Mutating an antibody Fv against the RsbW kinase

The target is the serine/threonine-protein kinase RsbW from Actinomycetes, possibly just one domain of it: MTDAVVIEHSLHACVDPDCLGKVHALVEQLWAESVDVAEIDRILFESAVLEIAGNIVQHSVSDQPILCNLTLRIYPTRLEAVFCDTAEEAAVDVESATMPDDLAESGRGLAMTKRALDQLSYQREGHVNCWRLSRTRTG

The starting antibody Fv has these heavy-chain and light-chain sequences: VH: EVQLQQSGAELVRPGASVKLSCTASGFTISLSFIHWVKQRPEQGLEWIGRILLAIDYIEYDPSFQGKATITADTSSNTAYLELSSLTSEDTAVYYCTRSNVRHYGAMDYWGQGTSVTVSS VL: DIQMTQSPASLSASVGETVTITCRASGNIYKYLAWYQQKQGKSPQLLVYNAKTLADGVPSRFSGSGSGTQYSLKINSLQPEDFGSYYCQHSFLGSPATFGGGTKLEVK

Structure prediction before any mutation:
């Protein structure tokens, strides 16, 4: 009951050069409709969302148009994002990405993202990749 | 108004170390990516690394590993670049700059630069 | 890692001319491309981000274009204050900033 969604916004798009602009706009809309999320939580969550969106766009592979569904949620206690896409299975090891210690760009971004979040998970389910992000609010 | 104010010019001997500062006003430095960029005389821009202090995230270009150390201090709203074991190749202007997601990672504000001259 | 190849390295032009500077990425950068202007003895200043969006206060005679691996900065009707150096940059959020080699724009 106390953990009911306060605000939810969704985006359905093809993964293309313009989809990152749509993600930026969705996040800005989320903040415009919320006055109670602390600044540090907004900055860190936004950075993490855009990093994952960028990874999907930059590293996704498919023979066909890639569809993406992004859902952003504000709860009283936390912020959540769920990305699902139709690209080929991601080649990045989310569990091992902590600090950049090689030249692979995707590993560095995931390390930063994991530090910004309480939860970051990736699962491949059939032909769909799903990324789940969660950050506990400080206020 | 957003500003990045850098420390003054340095004249140093080979083998020494130097620590440059970059003080932010108009924003909280620990909540922004702060980058350091090198520019040797009559040459282009070289990215050194970045810090996001709020999450203890520091990243260096491989060519600056062991040469550069980036830190920041929330109480003074200041980022730092330390350069060790200086050689003539370190003679350059060093810039601090801010980036954010709202500018798609672009560097929207730059410090005025600090000139470092390494001479024997 | 993404390499940025900027051309030309130098360019001479007169006030009132239109010039184009190009930047090629070694792989798709999805419009995460910025342009900077650096006047002699000054810091770089942001001109364009997201390939096409002008930063605040930048005159409309500047325009960015491109997608994928090919990007351009166009300056219509050059003014005296436009001479200096221009840099492109791959500006991806969580990646190292990768600068092009620069273009020096000089008065003819």

The site is mostly helical. It includes the target's L20 and H24, a stretch from E39 to Q58 that mixes acidic, polar and hydrophobic side chains, and a stretch from E105 to A116, with P100 on a nearby loop. Numbering is sequential along each chain. Every structure and binding effect here is computed, and none is measured.

1. The first variant changes Y to E at heavy-chain position 57 and Y to N at heavy-chain position 104. There is reason to expect that this makes binding much weaker than in the starting design. Heavy-chain Y57 lies against the target's P100, A111 and M112 and hydrogen bonds to the R108 backbone, while heavy-chain Y104 covers the target's G21 and H24. With both rings gone, the antibody cannot be placed reliably, and either mutation could be responsible.

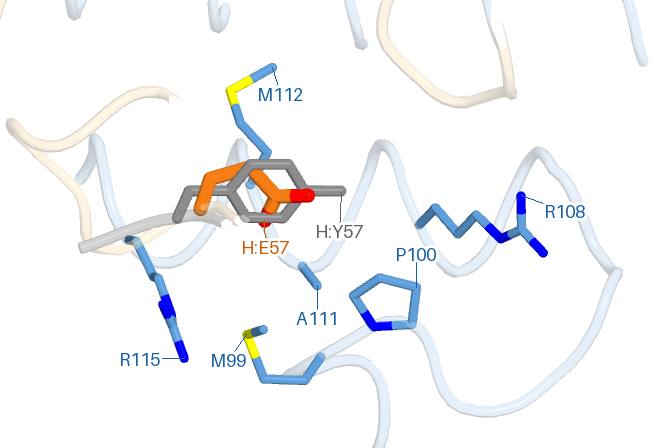
Y to E at heavy-chain position 57, overlaid on the earlier pose near target P100, R108 and M112, with the old side chain gray, the new one orange and target residues blue. Each close-up shows one of several predicted models, with close polar atoms joined by dashes; the discussion ignores those that don't recur across predictions.

2. Changing F to R at light-chain position 92 appears beneficial to predicted binding. The phenylalanine, in CDR-L3, rests on the target's G54 and Q58. Arginine keeps the G54 contact, forms a salt bridge with E51, and hydrogen bonds to the E51 backbone, N55 and Q58. A long, positive hydrogen-bond donor probably suits this acidic, polar patch better than a nonpolar ring. This becomes the best design so far.

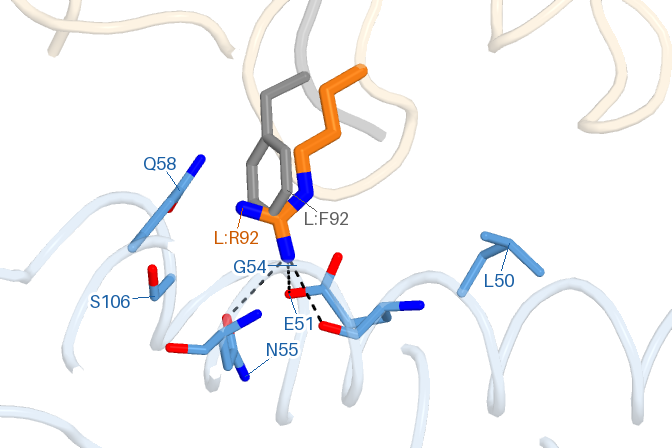
F to R at light-chain position 92, with target E51, G54, N55 and Q58.

3. Once Y to V at heavy-chain position 57 and Y to G at heavy-chain position 104 are in the sequence, predicted affinity is far lower. In the best design so far, the first tyrosine contacts the target's M112 and R115, and the second contacts H24. Small replacements presumably leave these surfaces uncovered, though the variant has no dependable pose and the two effects cannot be separated. Both tyrosines stay.

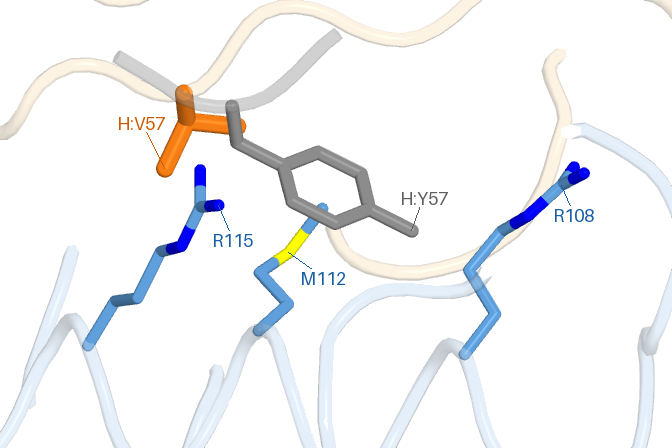
Y to V at heavy-chain position 57, with target R108, M112 and R115.

4. For the variant with R to N at light-chain position 92 and L to M at light-chain position 93, computed affinity declines sharply. Light-chain L93 only grazes the target's M112, whereas light-chain R92 holds the polar network around E51. Asparagine is shorter and uncharged, so it cannot supply that salt bridge. The methionine may also contribute, and the modelled complex is too uncertain to tell. Neither mutation is kept.

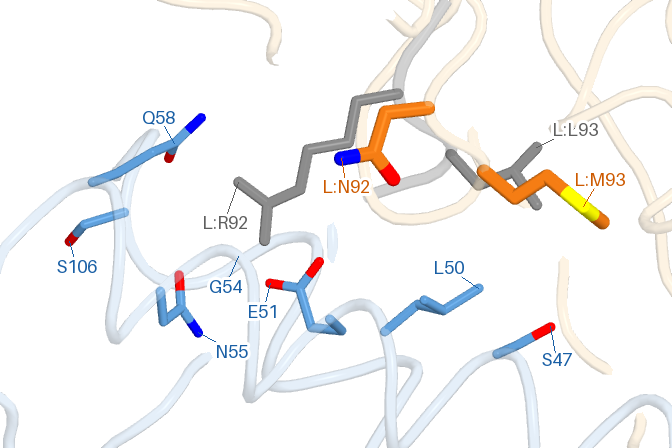
R to N at light-chain position 92 and L to M at 93, with target L50, E51, N55 and Q58.

5. There is reason to expect that R to E at heavy-chain position 102 makes binding much weaker. This CDR-H3 arginine just brushes the target's E28, and the glutamate just brushes H24, so the direct contacts explain little. Charge is a plausible cause: in the starting design the arginine pairs with the target's E46, and a negative side chain near E28 and E46 would likely be repelled. The arginine stays.

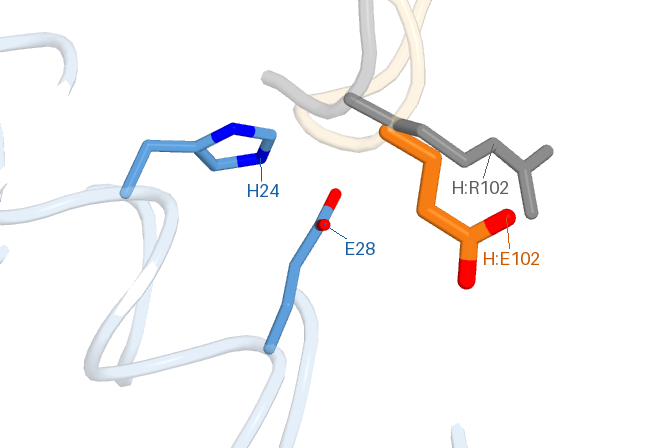
R to E at heavy-chain position 102, with target H24 and E28.

6. Combining I to R at heavy-chain position 55 with S to T at light-chain position 95 appears strongly detrimental to predicted binding. The isoleucine, in CDR-H2, sits against the target's L44 and R115, and the serine hydrogen bonds to the target's E105. Arginine could bring like charges together at R115, while threonine's extra methyl could crowd E105. No trustworthy pose emerges to test either idea, and the pair is dropped.

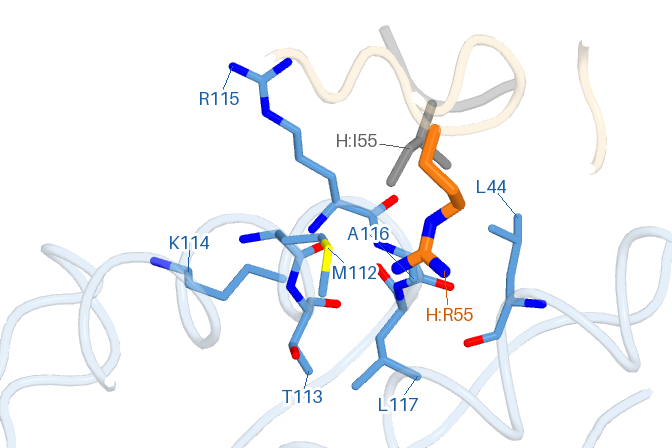
I to R at heavy-chain position 55, overlaid on the earlier pose near target L44, M112 and R115.

7. With Y to K at heavy-chain position 104 as the only mutation, affinity is predicted to be far lower. The tyrosine lies against the target's H24, and the lysine variant has no well-defined placement on the target. A flexible, charged chain is probably a poor substitute for a flat ring against histidine. Losing this tyrosine might alone account for variants 1 and 3, so it stays.

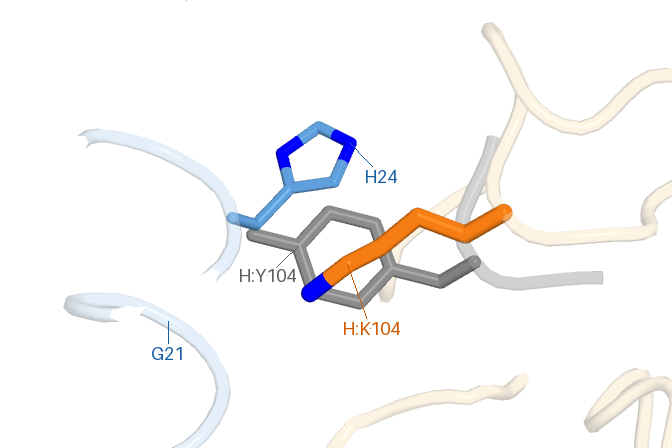
Y to K at heavy-chain position 104, with target G21 and H24.

8. For the variant with Y to R at heavy-chain position 104, predicted affinity declines steeply. Arginine has a planar tip that could in principle stack on the target's H24 as tyrosine can, yet the binding geometry again becomes uncertain. Together with the N, G and K variants, this suggests that the position needs the aromatic ring itself. The best design so far is unchanged.

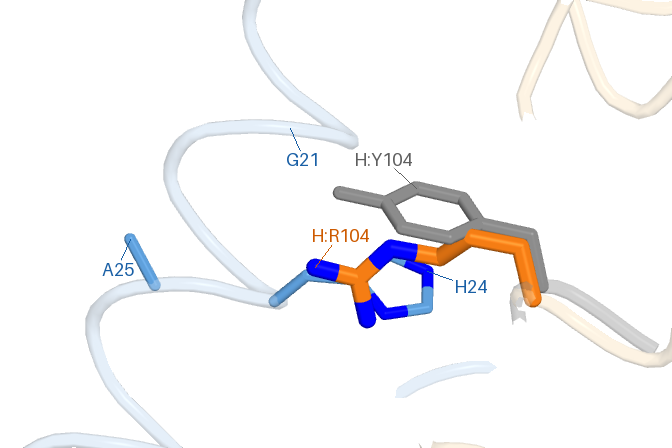
Y to R at heavy-chain position 104, overlaid on the earlier pose near target G21, H24 and A25.

9. There is reason to expect that L to G at heavy-chain position 31 makes binding neither appreciably stronger nor weaker. The leucine, in CDR-H1, contacts the target's E39 and I40, while glycine only skims I40, I43 and L44. Heavy-chain N100 picks up a contact with the target's I43, which may partly compensate. The leucine seems dispensable, but with nothing gained it is retained.

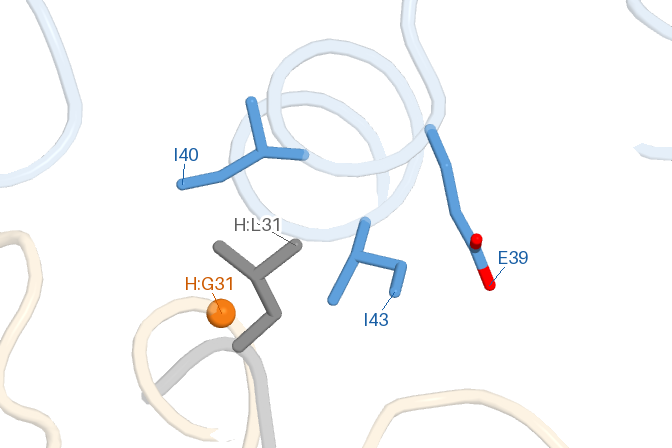
L to G at heavy-chain position 31, with target E39, I40 and I43.

10. Changing Y to P at light-chain position 32 appears highly detrimental to modelled binding. The tyrosine touches the target's L20 and hydrogen bonds to H24, and proline keeps only the L20 contact. One hydrogen bond seems too little to explain so large a drop. Proline also removes aromatic bulk and restricts the backbone, which may disturb CDR-L1. The mutation is rejected.

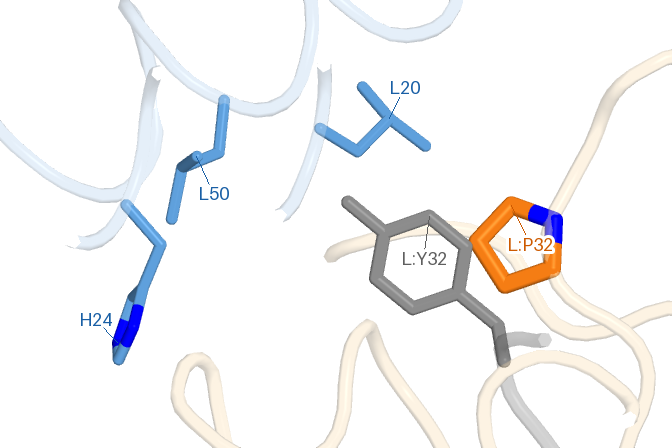
Y to P at light-chain position 32, with target L20, H24 and L50.

11. Once Y to G at heavy-chain position 57 is in the sequence, affinity is expected to be lower. The tyrosine covers the target's M112 and R115, whereas glycine loses M112 and hardly reaches R115. This points to a useful role for a large side chain here. The drop is milder than in variants 1 and 3, consistent with heavy-chain position 104 sharing the blame there. Glycine is not adopted.

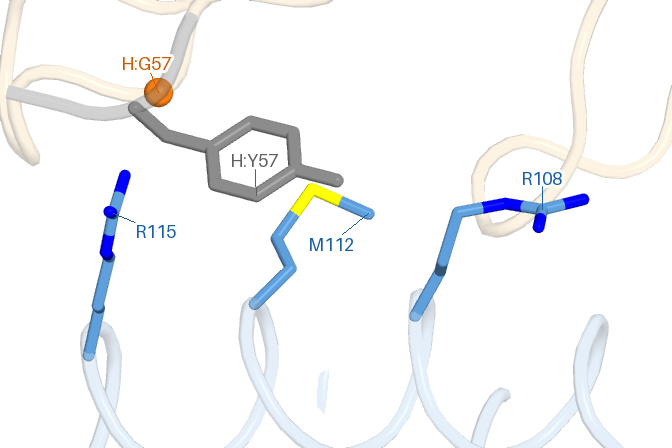
Y to G at heavy-chain position 57, with target R108, M112 and R115.

12. For the variant with R to G at light-chain position 92, computed affinity declines. Glycine makes no lasting contact, so this position loses its salt bridge to the target's E51 and its hydrogen bonds to N55 and Q58. Light-chain G94 gains a backbone hydrogen bond to the target's E51, apparently too little to compensate. This supports the arginine side chain as the source of the earlier gain, and it stays.

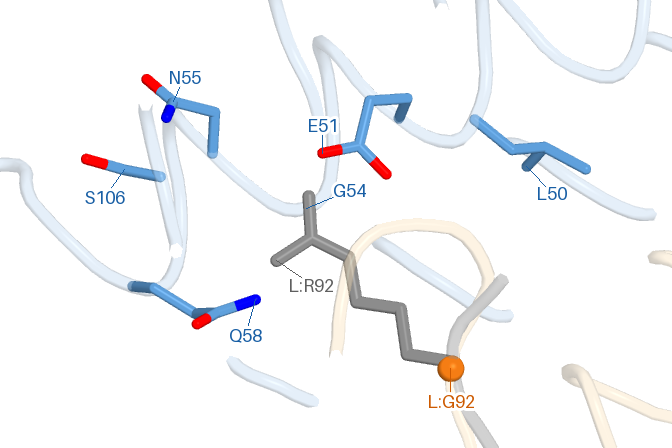
R to G at light-chain position 92, with target E51, G54, N55 and Q58.

13. There is reason to expect that Y to H at light-chain position 30 makes binding stronger. The tyrosine, in CDR-L1, contacts the target's L20, V57 and Q58, and the smaller histidine keeps L20 and V57. Heavy-chain Y57 also loses touch with the target's R115. The contacts therefore do not explain the gain, but this variant becomes the best design so far.

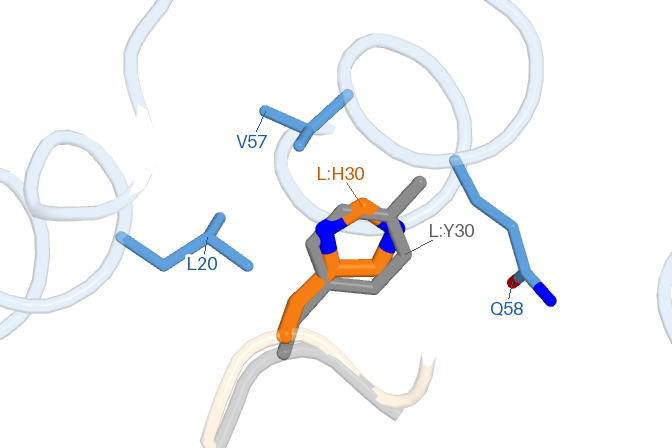
Y to H at light-chain position 30, with target L20, V57 and Q58.

14. Combining Y to W at heavy-chain position 57 with P to V at light-chain position 96 appears beneficial to predicted binding. The tyrosine at this stage contacts only the target's M112, whereas tryptophan spans P100, R108, A111, M112 and R115. The proline lies against the target's E105 and R108, and valine only grazes R108. Elsewhere, heavy-chain I55 regains the target's M112, and light-chain Y32 loses its hydrogen bond to the target's H24. A broader ring plausibly suits this nonpolar patch flanked by arginines, but neither mutation is tested alone, so the credit belongs to the pair. Both are carried forward.

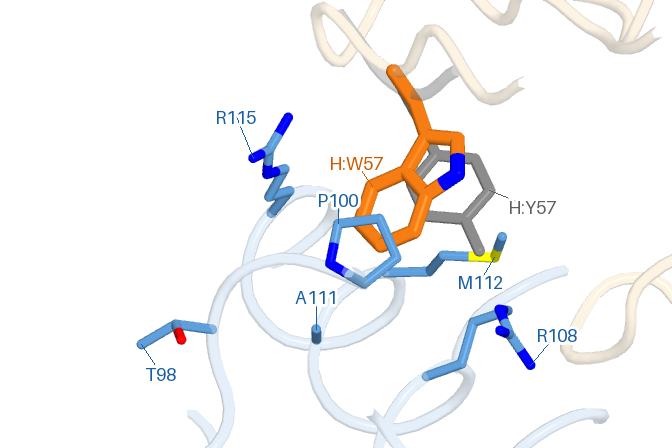
Y to W at heavy-chain position 57, with target P100, R108, A111, M112 and R115.

15. Once T to K at heavy-chain position 28 is in the sequence, predicted affinity is essentially unchanged. Threonine makes only slight contact with the target's E39, and lysine forms a salt bridge with it. An ion pair at the edge of an interface may earn no more than it costs to shed water and fix a flexible side chain. The threonine stays.

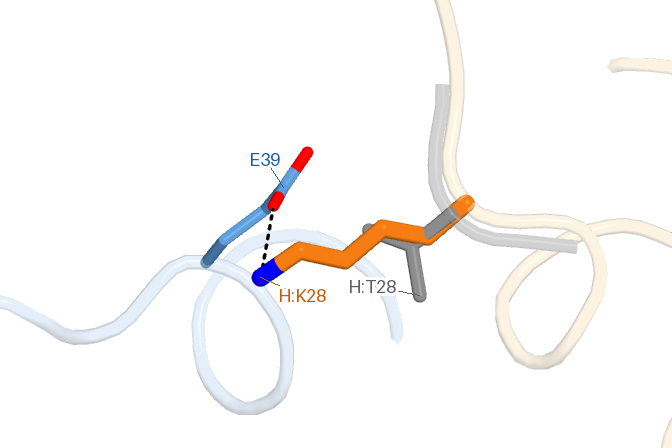
T to K at heavy-chain position 28, with target E39.

The best design overall is variant 14, which carries heavy-chain W57 and light-chain H30, R92 and V96. It has a confidently modelled interface and is predicted to bind far better than the starting design. Its sequences are: VH: EVQLQQSGAELVRPGASVKLSCTASGFTISLSFIHWVKQRPEQGLEWIGRILLAIDWIEYDPSFQGKATITADTSSNTAYLELSSLTSEDTAVYYCTRSNVRHYGAMDYWGQGTSVTVSS VL: DIQMTQSPASLSASVGETVTITCRASGNIHKYLAWYQQKQGKSPQLLVYNAKTLADGVPSRFSGSGSGTQYSLKINSLQPEDFGSYYCQHSRLGSVATFGGGTKLEVK

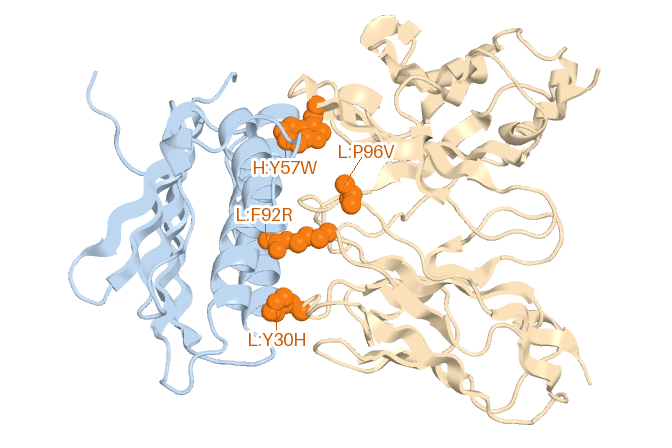
The whole final complex, with the target pale blue, the antibody pale orange and the side chains that differ from the start as orange spheres.

For this target, the predictions favor aromatic rings on the flatter patches and positive charge beside particular acidic residues. Heavy-chain position 104 wants tyrosine against the target's L20 and H24, with light-chain Y32 also on L20. Heavy-chain position 57 wants a large ring over the target's M112, and tryptophan does well alongside light-chain V96. Arginine is favored at light-chain position 92, facing the target's E51 and N55, and at heavy-chain position 102, facing E46. Histidine is preferred to tyrosine at light-chain position 30, for unclear reasons.

Heavy-chain I55, on the target's L44, and light-chain S95, on its E105, are sensible to keep, although they are only tested together. Heavy-chain positions 28 and 31 tolerate the mutations tried without gain, so an added salt bridge does not guarantee better predicted binding. The predictions argue against K or R at heavy-chain position 104, negative charge at heavy-chain position 102, proline at light-chain position 32, and stripping the side chain from heavy-chain position 57 or light-chain position 92.